The binder covers a patch of a bacterial Clp ATPase C-terminal domain-containing protein where a helix lies beside the edge of a β-sheet. This surface mixes charged and nonpolar side chains with backbone groups available for hydrogen bonding. The binder is a 118-residue nanobody, numbered sequentially rather than by an antibody scheme. All structures and binding effects here are computed, and none has been tested experimentally.

Target sequence: MLKEQLREIGKIQVSMLAKRLEDKNMDLALSDAALDFLAEVGYDPVYGARPLKRAIQKELETKIAKAILRGEFHNGDTIFVDVELERLSFKKAG

Starting binder: QVQLVESGGGLVQPGGSLRLSCAASGFTFSDYSMNWYRQVPGQGLEWVTSIDIYGTTYYADSVKGRFTVSRDNPKSTVSLQMNSLKPEDTGVYYCMALSEGKFLVFHWGQGTQVTVSS

The binder's framework residues Tyr37, Leu45, Trp47, Tyr94 and Trp108 meet the helix, while its third hypervariable loop, CDR3, spans helix and sheet. Each mutant is made from and compared with the parent sequence, meaning the best binder so far.

## Mutant 1

Following Leu104Gly+Phe106Gly in CDR3, predicted affinity decreases sharply. In the parent, Leu104 rests against target Lys11 and Leu30, and Phe106 covers target Val14, Ser15 and Ala18. The mutant cannot be placed reliably; the glycines probably both remove nonpolar packing and loosen the loop.

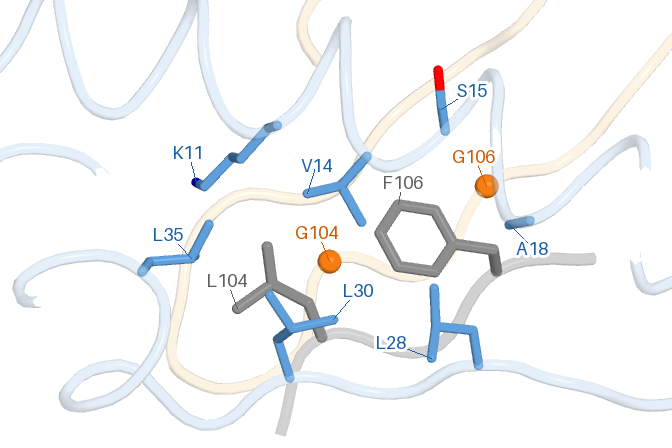
Leu104Gly+Phe106Gly near target Lys11, Val14 and Leu30, with old side chains gray, new ones orange and target residues blue. Here and below, any dashes link polar atoms that lie close in one sampled model; only those that persist from model to model count as bonds in the text.

## Mutant 2

With Glu100Lys+Leu104Ile, modeled binding goes down. Reversing the charge at CDR3 position 100 removes the salt bridge to target Lys11. Ile104 keeps the backbone hydrogen bond to target Leu30 but loses leucine's packing, and binder Lys102 loses its backbone bond to target Asp32. Either substitution could be responsible.

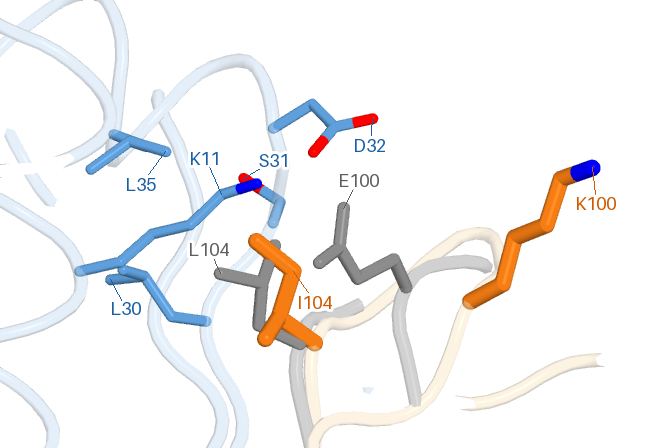
Glu100Lys+Leu104Ile with target Lys11, Leu30 and Asp32.

## Mutant 3

With Phe103Tyr+Leu104Thr, the binder appears to bind less tightly in the model. Tyr103 preserves phenylalanine's contacts with target Ala29, Leu30, Ser31 and Phe80. The smaller, polar Thr104 keeps its backbone bond to target Leu30 but no longer packs there, a plausible cost. The backbone bond to target Asp32 also disappears.

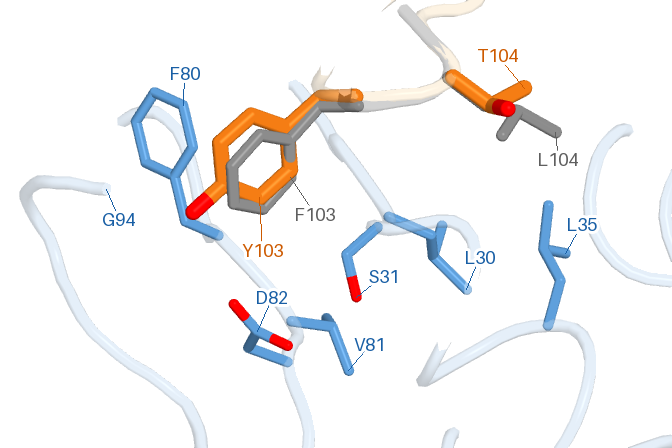
Phe103Tyr+Leu104Thr beside target Leu30, Ser31, Phe80 and Asp82.

## Mutant 4

Lys102Ser+Phe103Tyr+Val105Trp is predicted to enhance affinity, and this mutant becomes the parent sequence. Where Val105 only grazes the target, the broad Trp105 ring lies against target Ala29, Thr78 and Phe80. Tyr103 adds packing and a hydrogen bond to target Asp82, while Ser102 retains the backbone bond to target Asp32. Fuller coverage of the sheet probably helps, though no substitution is isolated.

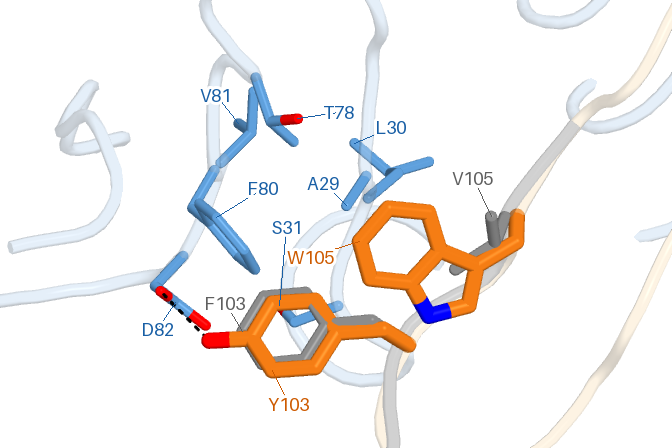
Phe103Tyr+Val105Trp with target Ala29, Thr78, Phe80 and Asp82.

## Mutant 5

Computed affinity following Leu98Phe+Glu100Asp decreases greatly. In CDR3, Phe98 packs against target Lys11, which leucine only brushes, but Asp100 loses the salt bridge to that lysine. Aspartate keeps the charge yet may be too short to deliver it. The backbone bond to target Asp32 is also lost.

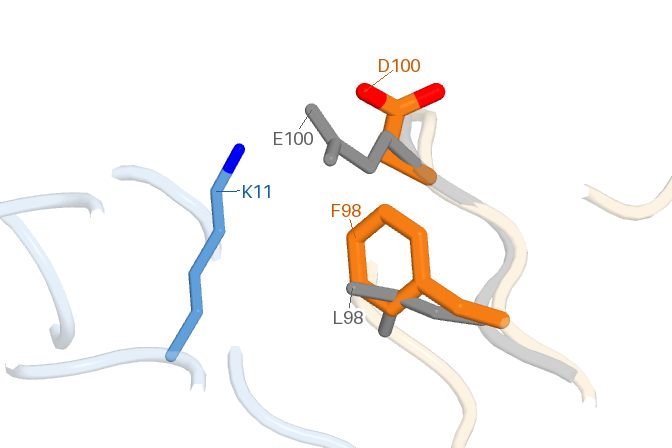
Leu98Phe+Glu100Asp beside target Lys11.

## Mutant 6

Predicted binding with Leu98Ile+Phe106Tyr goes down steeply. Ile98 remains marginal to the interface, and Tyr106 keeps the helix contacts while adding a hydrogen bond to the backbone of target Lys11. Binder Tyr103 loses its packing against target Asp82, but the contacts do not explain so large a drop.

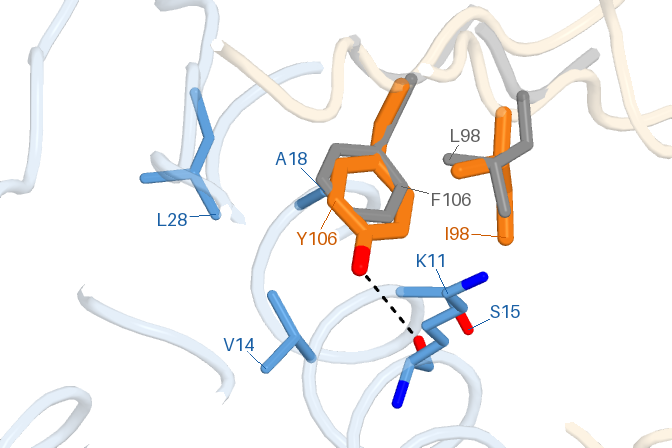
Leu98Ile+Phe106Tyr with target Lys11, Val14, Ser15 and Ala18.

## Mutant 7

With Leu104Ile+Phe106Lys, the binder is expected to bind far less tightly. Lys106 leaves the helix for target Asp27, the binder shifts, and the backbone bonds to target Leu30 and Asp32 vanish. A flexible, charged side chain probably suits the largely nonpolar patch under Phe106 poorly, although Ile104 may contribute.

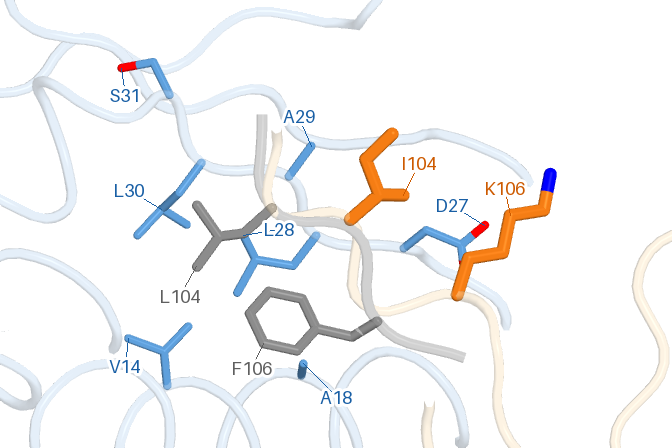
Leu104Ile+Phe106Lys near target Val14, Ala18, Asp27 and Leu30.

## Mutant 8

Ser102Leu+Tyr103Arg is predicted to reduce affinity substantially. Leu102 preserves the backbone bond to target Asp32, but Arg103 keeps only target Phe80 among tyrosine's partners, and binder Trp105 loses its own contact with that residue. Arginine seems a poor replacement for a ring lying across the sheet.

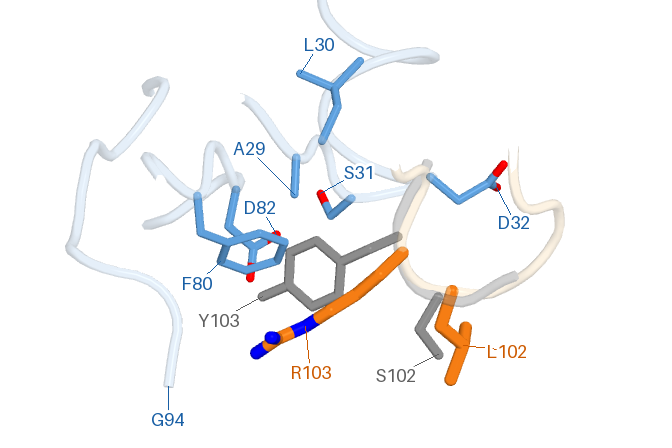
Ser102Leu+Tyr103Arg with target Asp32, Phe80 and Asp82.

## Mutant 9

Following Glu100Tyr+Leu104Gly+Phe106Tyr, modeled affinity decreases sharply. No dependable bound arrangement emerges, so the new contacts are unknown. The substitutions remove the acid and the leucine that engage target Lys11, and add a hydroxyl to the ring facing the helix; any of these could matter.

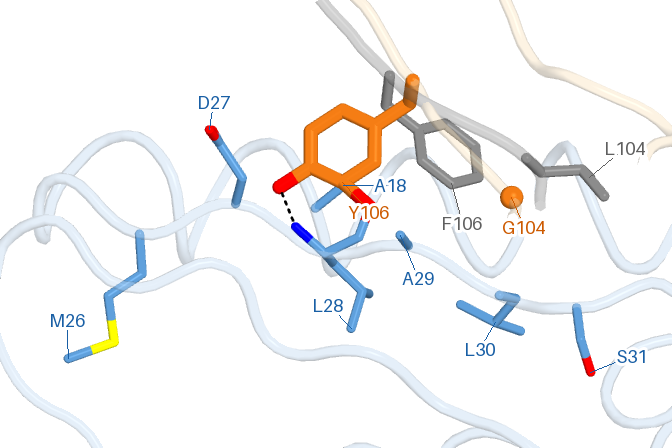
Leu104Gly+Phe106Tyr with target Ala18, Leu28 and Leu30.

## Mutant 10

With Leu98Phe+Glu100Tyr+Phe106Tyr, computed binding goes far down. The binder's placement is again uncertain, even with Leu104 retained. Tyr100 cannot form glutamate's salt bridge, and the added rings may crowd the area around target Lys11.

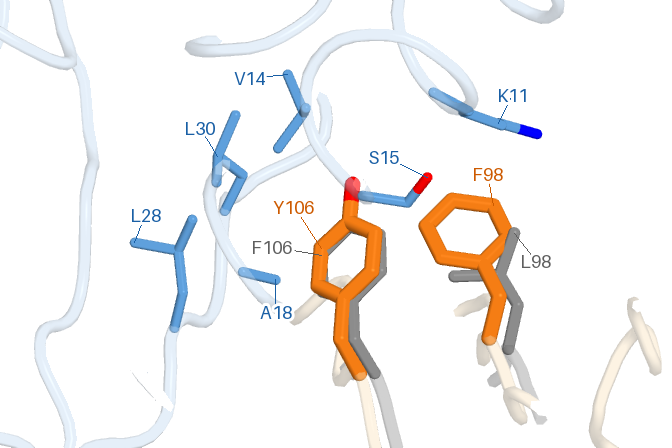
Leu98Phe+Phe106Tyr near target Lys11, Val14 and Ser15.

## Mutant 11

With Met96Asn+Glu100Trp+Trp105Val, the modeled binder appears to bind much less tightly. Met96, at the base of CDR3, only skims target Ser15 in the parent. Losing the Glu100 salt bridge and Trp105's sheet coverage seems a likelier cause, but the mutant's geometry is too uncertain to confirm this.

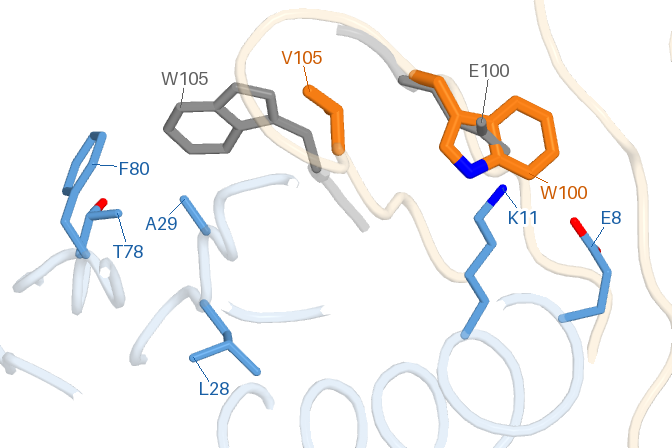
Glu100Trp+Trp105Val with target Glu8, Lys11, Thr78 and Phe80.

## Mutant 12

Met96Phe+Ser102Phe+Leu104Ser is predicted to reduce affinity greatly. In the parent, binder positions 102 and 104 pair with the backbone of target Asp32 and Leu30. The mutant has no trustworthy docked structure. Serine may support that pairing less well than leucine, and the new rings may be hard to accommodate.

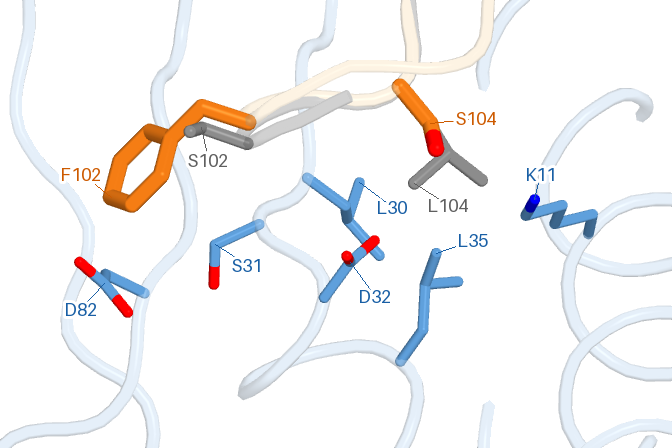
Ser102Phe+Leu104Ser near target Lys11, Leu30 and Asp32.

## Mutant 13

Following Ser102Lys+Phe106Trp, predicted affinity increases, and both substitutions enter the parent sequence. Trp106 keeps phenylalanine's helix contacts, reaches target Leu28 and Leu30, and hydrogen-bonds to target Ser15, against which binder Tyr37 now packs. The restored Lys102 makes the same backbone bond as serine. The larger ring bridging helix and strand is a plausible explanation, though it is not tested alone.

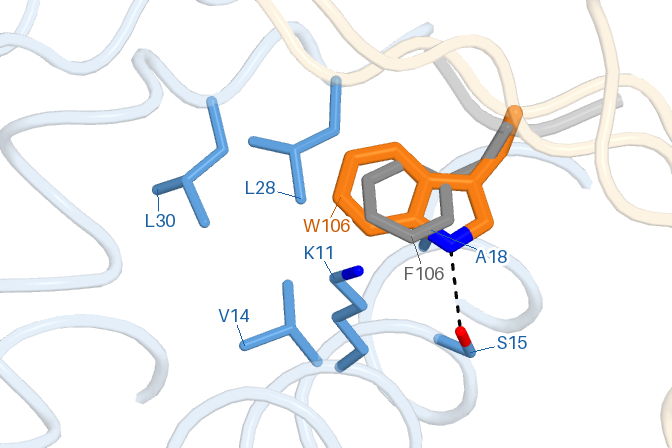
Phe106Trp among target Val14, Ser15, Ala18, Leu28 and Leu30.

## Mutant 14

Modeled binding with Gly101Glu+Tyr103Pro goes down markedly. Gly101 lightly touches target Asp32, whereas Glu101 finds no stable partner, and Pro103 retains only target Phe80. The salt bridge to target Lys11 and backbone bond to target Asp32 both break. Removing a flexible glycine while adding a rigid proline may distort the loop.

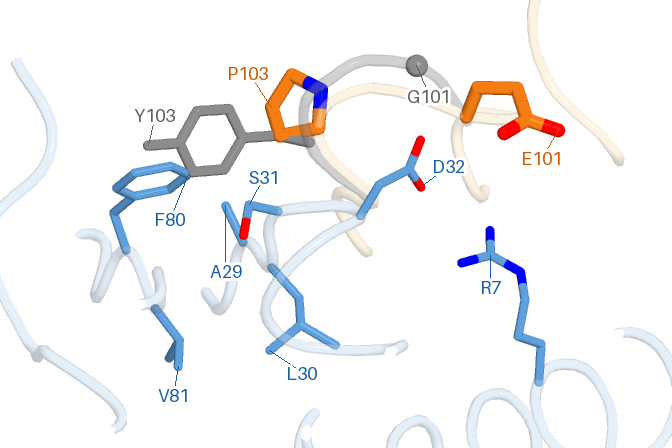
Gly101Glu+Tyr103Pro with target Arg7, Asp32 and Phe80.

## Mutant 15

With Glu100Asp+Tyr103Arg, the binder is expected to hold the target far less tightly. Its position cannot be assigned with confidence. Both substitutions appear in earlier unfavorable mutants, consistent with a need for glutamate's reach toward target Lys11 and an aromatic ring on the sheet.

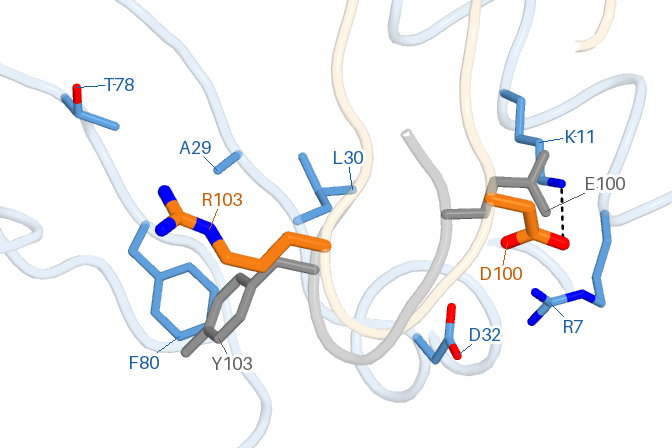
Glu100Asp+Tyr103Arg near target Lys11, Asp32 and Phe80.

## Mutant 16

Leu98Asn+Tyr103Phe is predicted to reduce affinity by a wide margin. Phe103 keeps most of the sheet packing but loses the contact and hydrogen bond with target Asp82. Asn98 gives up leucine's faint touch on target Lys11. The missing hydroxyl may matter, or Leu98 may help shape the loop.

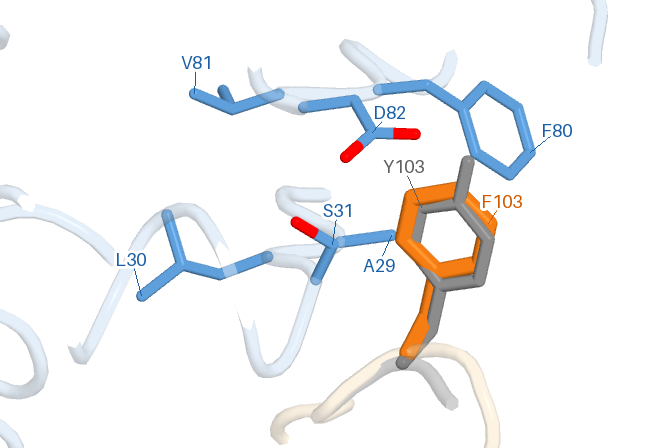
Tyr103Phe beside target Ser31, Phe80 and Asp82.

## Mutant 17

Computed affinity following Tyr58Asn+Ser99Tyr increases, making this the parent sequence. Neither position 58 in CDR2 nor position 99 in CDR3 contacts the target consistently, before or after, and binder Tyr37 loses its packing against target Ser15. The contacts do not explain the gain.

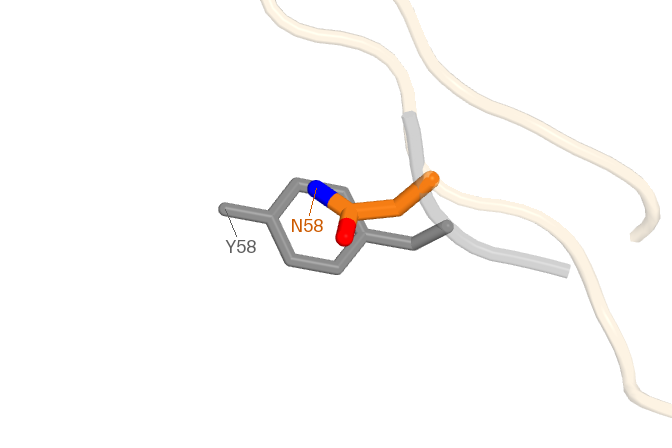
Tyr58Asn, with no target residue close enough to be drawn.

## Mutant 18

With Tyr103Pro+Leu104Ile, predicted binding goes down sharply. Pro103 keeps target Ala29 and Phe80 but loses tyrosine's other partners, including target Asp82. Ile104 retains its backbone bond while its packing moves from target Lys11 and Asp32 to Leu30 and Leu35. Framework packing against target Ile12 and Met16 also disappears, suggesting a disturbance beyond the loop.

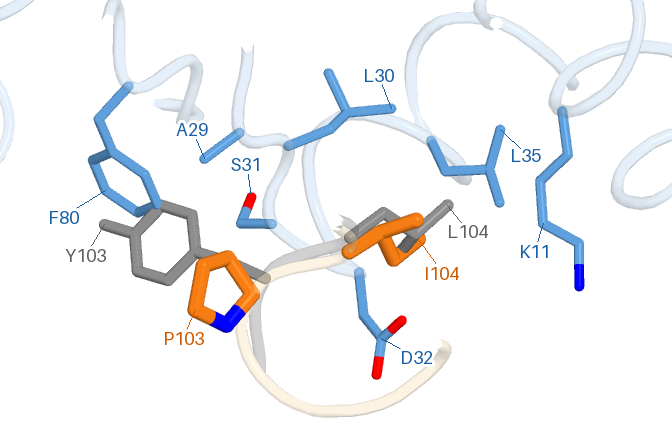
Tyr103Pro+Leu104Ile with target Ala29, Leu30, Leu35 and Phe80.

## The resulting design

Mutant 17 is the best overall, carrying Tyr58Asn+Ser99Tyr+Phe103Tyr+Val105Trp+Phe106Trp relative to the start. Its predicted binding is far better than the starting binder's, and its interface is modeled with confidence.

Final sequence: QVQLVESGGGLVQPGGSLRLSCAASGFTFSDYSMNWYRQVPGQGLEWVTSIDIYGTTNYADSVKGRFTVSRDNPKSTVSLQMNSLKPEDTGVYYCMALYEGKYLWWHWGQGTQVTVSS

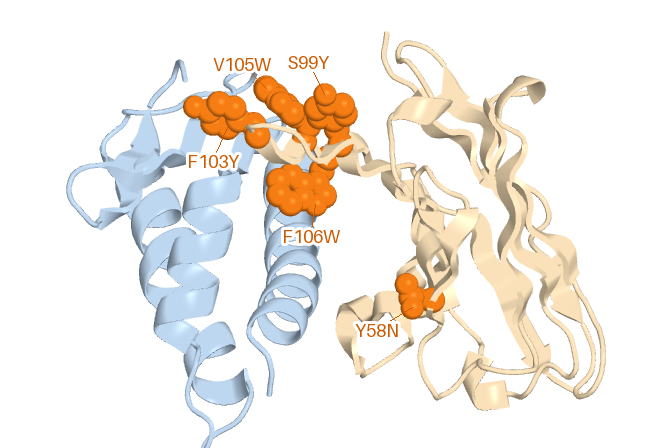
The whole final complex, with the target pale blue, the binder pale orange and side chains that differ from the start as orange spheres.

## What the target favors

The predictions favor a CDR3 that pairs with the backbone of target Leu30 and Asp32 and surrounds that pairing with aromatic rings. Binder Tyr103 covers the sheet and hydrogen-bonds to target Asp82, binder Trp105 extends over target Thr78 and Phe80, and binder Trp106 bridges helix and strand. The framework completes the interface along the target helix from Ile12 to Glu22.

They also favor glutamate at binder position 100, long enough to reach target Lys11, and leucine at 104 for nonpolar packing. Position 102 bonds through its backbone and accepts lysine or serine. Asn58 and Tyr99 are favored together, for reasons that remain unclear.

Because every mutant combines substitutions, these individual preferences are inferences. On that basis, avoid shortening, neutralizing or reversing the binder's acid at 100, replacing Leu98 or Leu104, putting proline or arginine at 103, and placing glycine, lysine or even tyrosine at 106.